Client: My target is 7-carboxy-7-deazaguanine synthase (QueE) from Hyperthermus butylicus: MSRSARRKTSALNTVLRVVEVFASIQGEGPFTGTYSVFVRLAGCNLRCPFCDTRYAWSLEAGKPLGVEELVEEIARYEPSLVVITGGEPLLQRHPLNSLVEGLESLGLRVQLETNGILPAPARDEQLWRVYHVVSPKDVPVRVPGAKLHPSWVDYARATGRAWFKFLVANEQHVREVAEYVAKLGIPRSRVYIMPLTPEKLDMKELLELHSRIASLAVKWRLNFSPRLHLLVQLP

My starting design is an 88-residue minibinder: SDEFKKRFEEVVRKMEELIRRYEETGDEKYLEEALRLAEEAVRLARESGDPELISEALNLLAIVLFLLGRFEEAERVLEEAMKIWEEH

Predicted complex (target, then binder):
């Protein structure tokens, strides 16, 4: 009997708790600029003080949606990319694999955003075949308990489908990231540094921060991620 | 100490294996055992007095509680971890 035939068919297997679904531009990481549908899942295993999606922390912020219904809703947008984010999407791993299966059956490209505390996908998971942007929270921002699972480095090496994105505010942070990724054996080509944006930042300040962090990316030979959606005032 | 950290890492490894078995089988008995290990990890971390270890253990406990569908308990555990973070 196959493993799929032994899967639990509970509500957790076919239902996701979803905060929001919306169309926008992917503003961060390797797919910056892509017309995307975002699926924000409820629940997070961290309480980062700099989080800009605090409304997704509580499970009560999410509505239960059937996976088949969600696939149909996403498909109506005709996205070039489906971005699964949250909270922490891997807290809903089992029904998330069902969503990925449905999206891939329609030929839709999928990207997951994760804090990387839970393990990388196994070869027999539907998540194995999608793209992952992993945002570790232990360096440089030092969220306690936010240890990157080592399987993400192995997964990135085996598949080429994972990148690592770090929030930085200054050169000391960039130095810490450089040391961290060297220690873990993460190649620079897989590393993005992105501006850590304060809550109250006007457009001039936002542009200045982007300029400083981009210059540091060049200096340290790392990839730069903007927060493009903030610059162009999209959600 | 090094002894507490070694024991903590062993407990975490066992807990991760149980979560993986749950994902493969759908059998909640593995999550119930993972919960006992997560509670042991918290106890070990508190005995160590190390705020970073306590925060890590609380994060792991919250994960298991989320998987069991015990969401209100998971929220309380994460609130405790945040207070430790803010103090340290």
């Amino acid at each position: 009997m196959s493993r799929s035939a032994r899967r639990k068919t509970s509500a957790l297997n076919t239902v996701l708790r979803v905060v929001e679904v919306f169309a926008s531009i992917q503003g961060e990481g390797p797919f910056t600029g892509t017309y995307s549908v975002f699926v924000r899942l409820a629940g997070c295993n961290l309480r980062c003080p700099f989080c800009d999606t605090r409304y997704a922390w509580s499970l009560e912020a999410g509505k239960p949606l059937g996976v088949e219904e969600l696939v149909e809703e996403i498909a109506r947008y005709e996205p070039s990319l489906v971005v699964i984010t949250g909270g922490e999407p891997l807290l809903q791993r089992h029904p998330l694999n069902s969503l990925v299966e449905g999206l891939e059956s329609l030929g839709l490209r999928v990207q997951l955003e994760t804090n990387g505390i839970l393990p990388a996908p196994a070869r027999d998971e539907q998540l194995w075949r999608v793209y992952h942007v992993v945002s570790p929270k232990d360096v440089p921002v030092r969220v306690p308990g936010a240890k990157l699972h080592p399987s993400w480095v192995d997964y990135a090496r085996a598949t080429g489908r994972a990148w690592f994105k770090f929030l930085v505010a200054n050169e000391q942070h960039v130095r810490e990231v450089a040391e961290y990724v060297a220690k873990l054996g993460i190649p620079r080509s897989r590393v993005y540094i992105m501006p850590l944006t304060p809550e109250k930042l006007d457009m001039k300040e936002l542009l200045e921060l982007h300029s400083r962090i981009a210059s540091l990316a060049v200096k340290w030979r790392l990839n730069f991620s903007p927060r493009l959606h903030l610059l162009v005032q999209l959600p | 100490s090094d002894e507490f950290k070694k024991r903590f890492e062993e407990v975490v490894r066992k807990m991760e294996e149980l979560i993986r078995r749950y994902e493969e089988t759908g059998d909640e008995k593995y999550l119930e055992e993972a919960l006992r290990l997560a509670e042991e990890a918290v106890r070990l971390a508190r005995e160590s007095g190390d705020p970073e270890l306590i925060s890590e253990a609380l994060n792991l406990l919250a994960i298991v509680l989320f998987l069991l569908g015990r969401f209100e308990e998971a929220e309380r555990v994460l609130e405790e971890a945040m207070k430790i973070w803010e103090e340290h």

How does it sit?

Consultant: The structures and outcomes I describe are all computed, not measured. The binder mainly uses helices 3 and 4. Its Ile63, Phe66 and Phe71 cover target leucines 59, 91 and 118, while its Ser55 and Trp85 meet target Pro144. Binder Asn59 hydrogen-bonds to the backbone of target Asn45, and binder Glu75 forms a salt bridge with target Arg47.

Client: If we make Glu52Trp and Glu75Asp, do we lose affinity?

Consultant: Yes, predicted affinity probably falls. On helix 3, Trp52 reaches target Arg142 and Pro144, where glutamate had no steady partner. On helix 4, Asp75 keeps the Arg47 bridge and hydrogen-bonds to target Ser58. Binder Glu28 loses its bridge to target Lys8, but the contacts don't clearly explain the result.

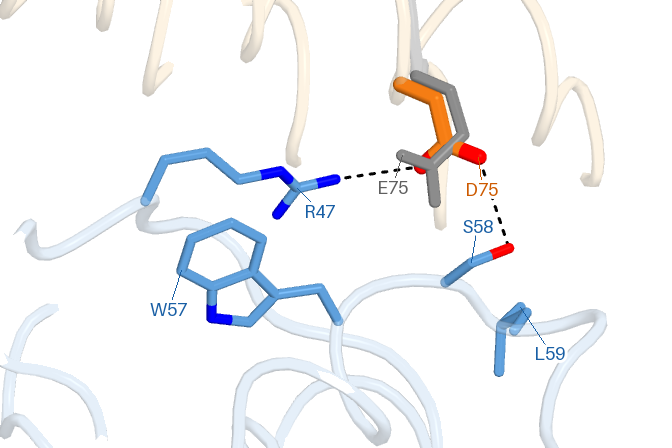
Glu75Asp beside target Arg47 and Ser58, with the old side chain gray, the new one orange and target residues blue. Dashes in these pictures mark polar contacts in a single prediction; a bond that most other predictions lack is treated as absent in the text.

Client: Does Glu52Asp with Glu75Asp leave binding intact?

Consultant: Yes, and predicted binding improves slightly, making this the current lead. The shorter Asp75 still pairs with target Arg47, and Asp52 has no steady contact. This mutant differs from the previous one only at position 52, so aspartate appears preferable to tryptophan there.

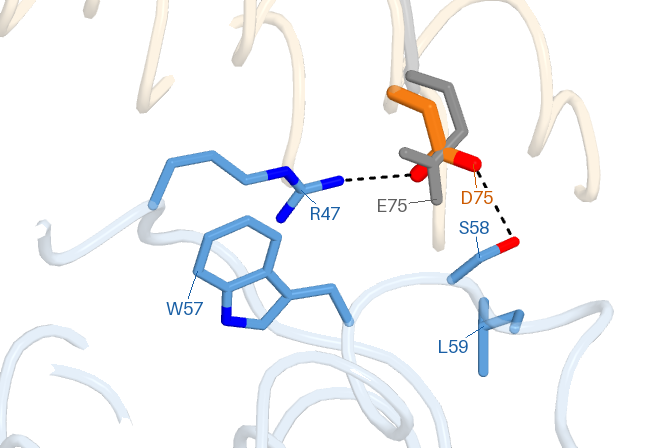
Glu75Asp near target Arg47, Trp57, Ser58 and Leu59.

Client: Say we engineer in Ser55Met, Ile63Phe and Leu78Trp. Gain, loss, or no real change?

Consultant: A large predicted loss, with no reliable placement of the binder. In the current lead, Ser55 rests against target Pro144, Ile63 against target Asn45 and Leu118, and Leu78 against target Asn45 and Arg47. Enlarging all three plausibly overcrowds the interface, though no single swap can be blamed.

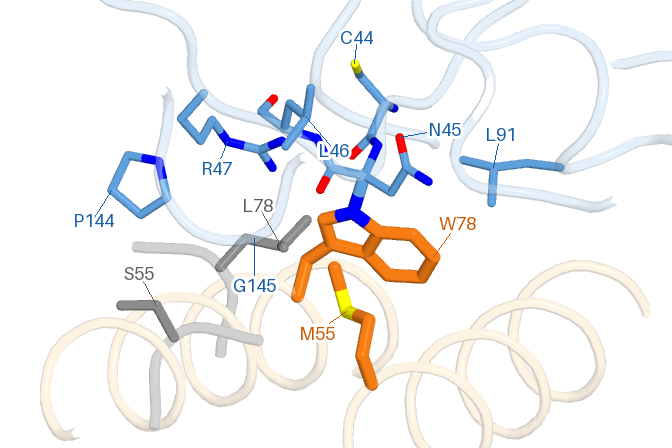
Leu78Trp and Ser55Met with target Asn45, Arg47 and Pro144.

Client: Is the Asp52Glu, Leu58Trp, Ala62Ser mutant going to bind worse?

Consultant: No, slightly better in the prediction, and it becomes the current lead. Of these helix 3 positions, only 62 gains a contact, with serine grazing target Asn45. Binder Phe66 loses target Cys44, so the contacts leave the gain unexplained.

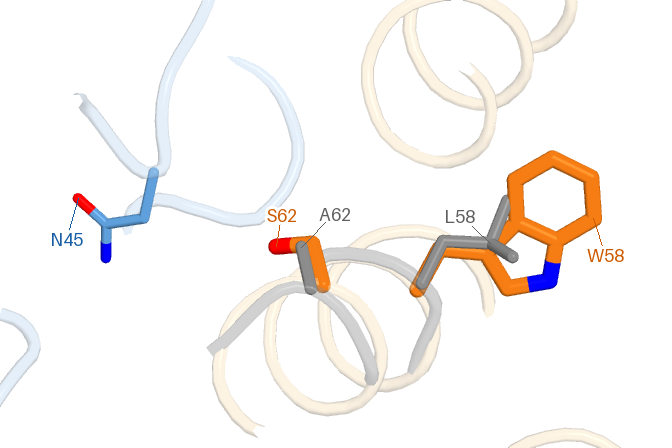
Ala62Ser and Leu58Trp with target Asn45.

Client: I'm thinking about Arg20Tyr, Trp58Leu and Ser62Ala. Worth it?

Consultant: Probably not; binding is predicted to fall sharply, and no convincing complex forms. Arg20, on helix 1, and Trp58 had no steady target contact, and Ser62 only a faint one. The swaps at 58 and 62 restore residues tolerated earlier, which casts suspicion on Tyr20 without isolating it.

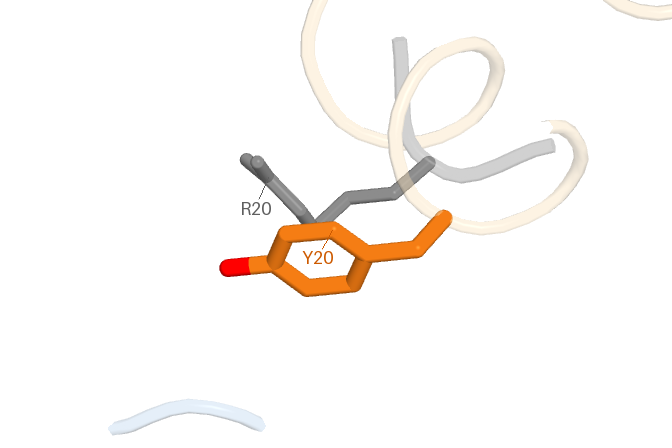
Arg20Tyr, with no target residue near enough to draw.

Client: I only have budget for mutants that improve binding. Does Trp58Leu, Ser62Ala and Met82Trp qualify?

Consultant: It doesn't; computed binding dips slightly. On helix 4, Met82 touched target Pro144. Tryptophan keeps that contact and adds target Pro49 and Arg47, hydrogen-bonding to the latter's backbone. However, Ala62 gives up target Asn45, and the two reversions may mask any benefit.

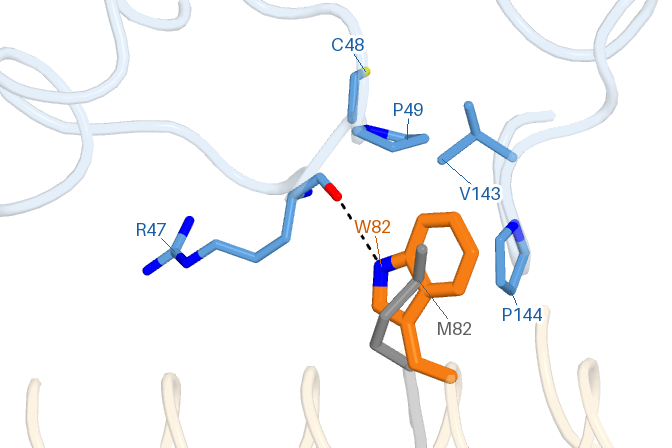
Met82Trp among target Arg47, Pro49 and Pro144.

Client: If we make Trp58Leu, Ser62Ala and Ile63Met, do we lose affinity?

Consultant: Yes, predicted affinity falls. Met63 keeps isoleucine's contacts with target Leu91 and Leu118 and adds target Arg93, but the binder shifts. Its Asn59 and Glu16 lose hydrogen bonds to target Asn45 and His149, and its Ser55 leaves target Pro144. Branched isoleucine may seat helix 3 better than flexible methionine.

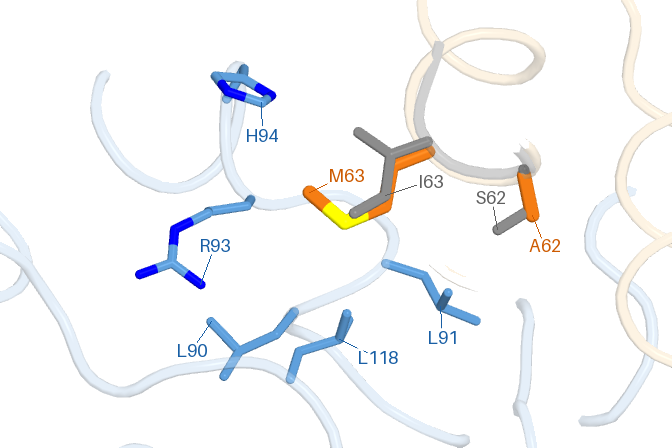
Ile63Met and Ser62Ala near target Leu91, Arg93 and Leu118, with the old binder laid onto the new pose.

Client: Do Trp58Leu, Ser62Ala and Arg70Asp leave binding intact?

Consultant: No, they impair modelled binding. Loop residue 70, previously without a steady partner, now brushes target Arg6, and the pose shifts. Ala62 again loses target Asn45. Every mutant so far that reverts both 58 and 62 does worse, so Asp70 may not be responsible.

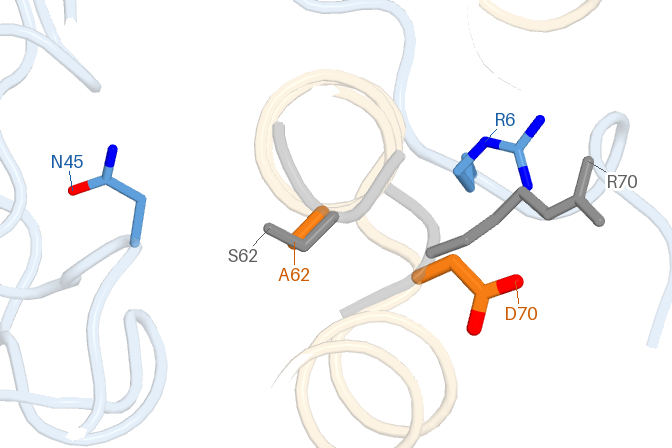
Ser62Ala and Arg70Asp with target Arg6 and Asn45.

Client: Say we introduce Ser55Ala, Trp58Leu and Ser62Ala. Gain, loss, or no real change?

Consultant: A slight predicted loss. Ala55 sits against target Pro144 as serine did, although binder Met82 loses that proline. A small residue seems tolerable here, and the missing hydroxyl's effect can't be separated from the reversions.

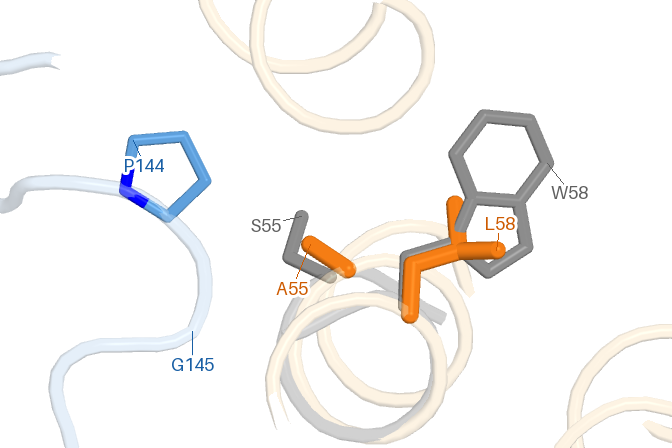
Ser55Ala and Trp58Leu with target Pro144 and Gly145.

Client: Will a mutant with Glu52Asp, Glu56Tyr, Leu68Gln, Met82Trp and Trp85Tyr bind worse?

Consultant: No, it is predicted to bind better and becomes the current lead. On helix 3, Tyr56 lies against target Lys147, which glutamate only skimmed. Trp82 spans target Pro49 as well as Pro144, while Tyr85 keeps Pro144 but loses tryptophan's hydrogen bond to the target Arg142 backbone. Binder Ser55 and Asn59 gain hydrogen bonds to target Gly145 and Asn45; Asp52 and Gln68 make no steady contact. Aromatic rings suit prolines and lysine's carbon chain, which may explain the gain, but the credit belongs to the set.

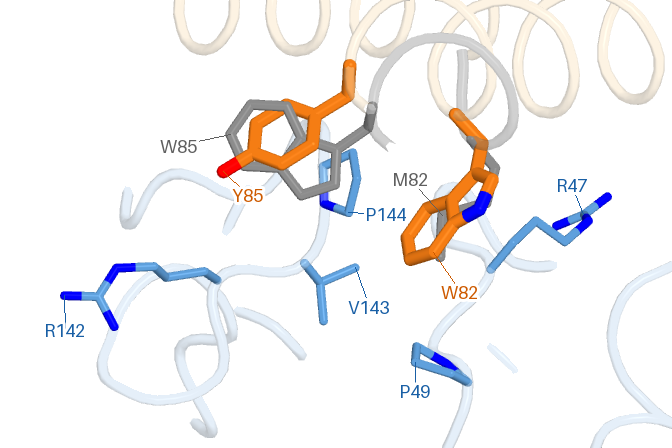
Met82Trp and Trp85Tyr around target Pro49, Arg142 and Pro144.

Client: I'm considering Arg70Asp and Ala81Ser. Worth it?

Consultant: Not for binding; no real change is expected, so the current lead stays. Asp70 gains a backbone hydrogen bond with target Ser2, and Ser81 on helix 4 grazes target Pro144 as alanine did. Chain ends are often mobile, so holding Ser2 may be worth little.

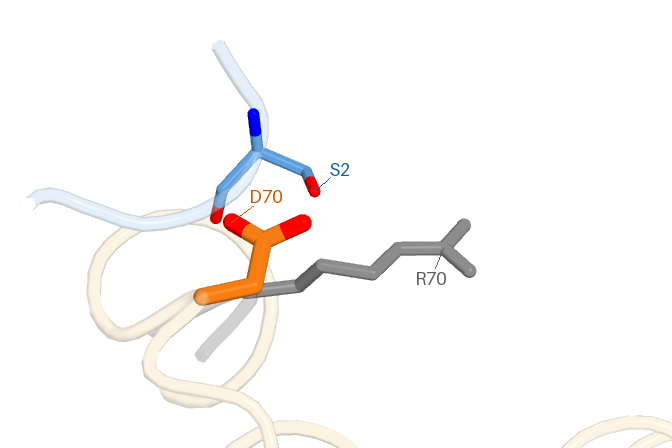
Arg70Asp beside target Ser2.

Client: Does Glu16Leu with Trp58Leu and Ala81Ser qualify for my improvements-only budget?

Consultant: It doesn't; predicted binding is flat. On helix 1, Leu16 trades the hydrogen bond to target His149 for light contact with target Leu118, Pro119 and His149. Ser81 stays marginal, and position 58 has no steady partner either way, suggesting Trp58 is dispensable here.

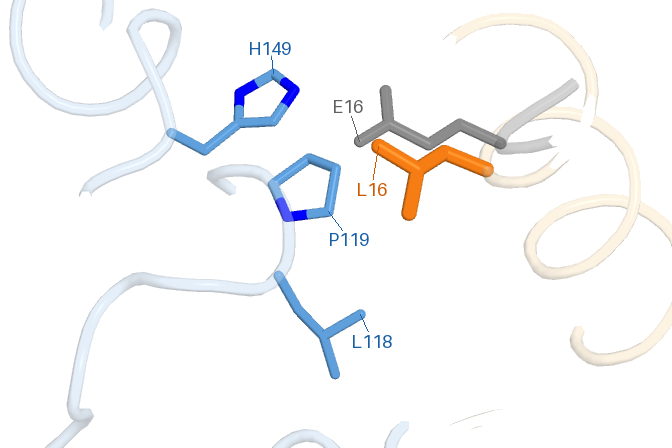
Glu16Leu near target Leu118, Pro119 and His149.

Client: If we make Ser55Leu and Asp75Gln, do we lose affinity?

Consultant: Yes, predicted affinity falls steeply, and the binder's placement becomes uncertain. Ser55 fitted against target Pro144 and hydrogen-bonded to the Gly145 backbone, while Asp75 paired with target Arg47. Leucine may crowd that loop, and neutral glutamine cannot form a salt bridge. Either could be responsible.

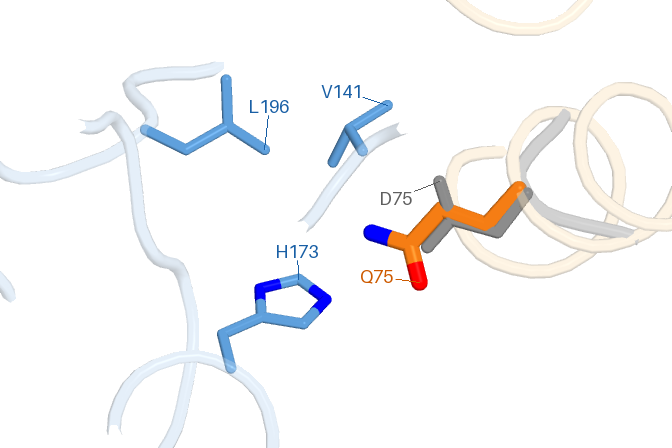
Asp75Gln with target Val141, His173 and Leu196, the old binder laid onto the new pose.

Client: Do Glu16Leu, Glu24Arg and Phe71Trp leave binding intact?

Consultant: Yes, and they improve predicted binding, so this is now the current lead. Leu16 exchanges target His149 for Pro119. Also on helix 1, Arg24 bridges to target Asp124, where glutamate had no partner. On helix 4, Trp71 keeps phenylalanine's contact with target Leu59 and extends to target Arg17 and Glu60. Complementary charge and a broader ring plausibly help, though neither is tested alone.

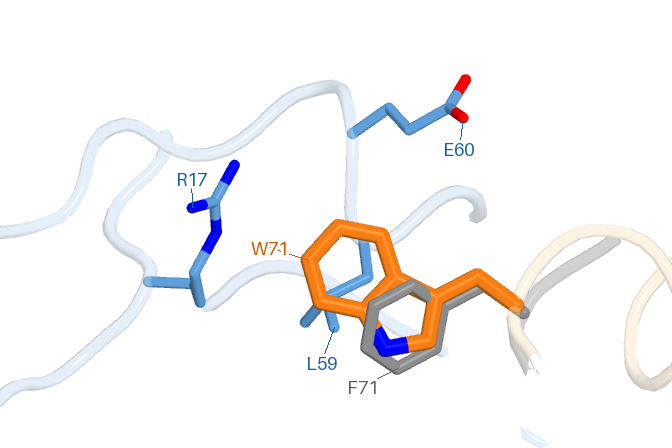
Phe71Trp against target Arg17, Leu59 and Glu60.

Client: Say we engineer in Glu23Phe. Gain, loss, or no real change?

Consultant: A predicted loss. On helix 1, Glu23 lies against target Arg93 and makes a backbone hydrogen bond with target His94. Phenylalanine keeps Arg93 and adds target Leu118 but loses that bond. Binder Trp82 also loses target Pro49 and Pro144, and binder Trp71 loses target Glu60, so the ring may unsettle the wider fit.

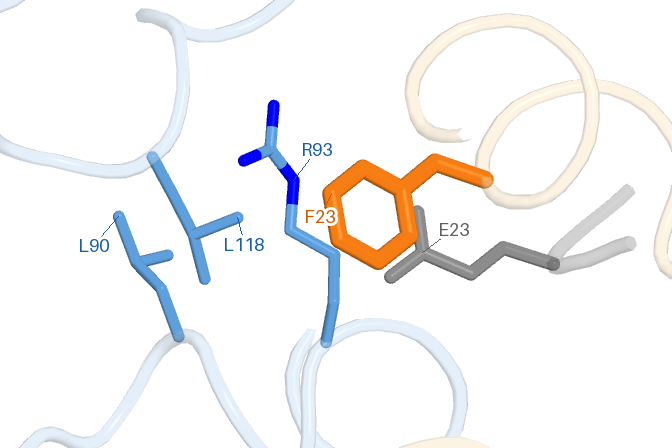
Glu23Phe near target Leu90, Arg93 and Leu118.

Client: Which design comes out best overall?

Consultant: The lead that adds Glu16Leu, Glu24Arg and Phe71Trp. It also carries Glu52Asp, Glu56Tyr, Leu58Trp, Ala62Ser, Leu68Gln, Glu75Asp, Met82Trp and Trp85Tyr. It has a confidently modelled interface and is predicted to bind far better than the start: SDEFKKRFEEVVRKMLELIRRYERTGDEKYLEEALRLAEEAVRLARESGDPDLISYAWNLLSIVLFLQGRWEEADRVLEEAWKIYEEH

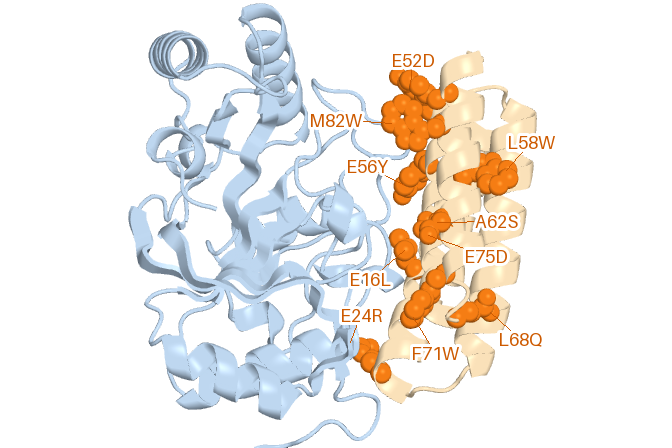
The whole final complex, target pale blue and binder pale orange, with side chains that differ from the start as orange spheres.

Client: What does this target want from a binder?

Consultant: On helix 3, the predictions favor a small residue at 55 against target Pro144, Tyr56 along target Lys147, Asn59 hydrogen-bonding to target Asn45, and hydrophobic Ile63 and Phe66 over target Leu91. On helix 4, they favor an acid at 75 and leucine at 78 beside target Arg47, with aromatics at 71 for target Leu59 and at 82 and 85 for the target's prolines. Helix 1 in the best design offers Leu16 to target Pro119, Glu23 to target Arg93 and His94, and arginines at 20 and 24 to target Asp124.

The predictions disfavor phenylalanine at binder position 23 and probably tryptophan at 52. From combined swaps, they also caution against bulk at 55 or 78, replacing Ile63 or Arg20, neutralizing Asp75, and reverting 58 and 62 together. Extra contacts seem worth little when they displace existing ones.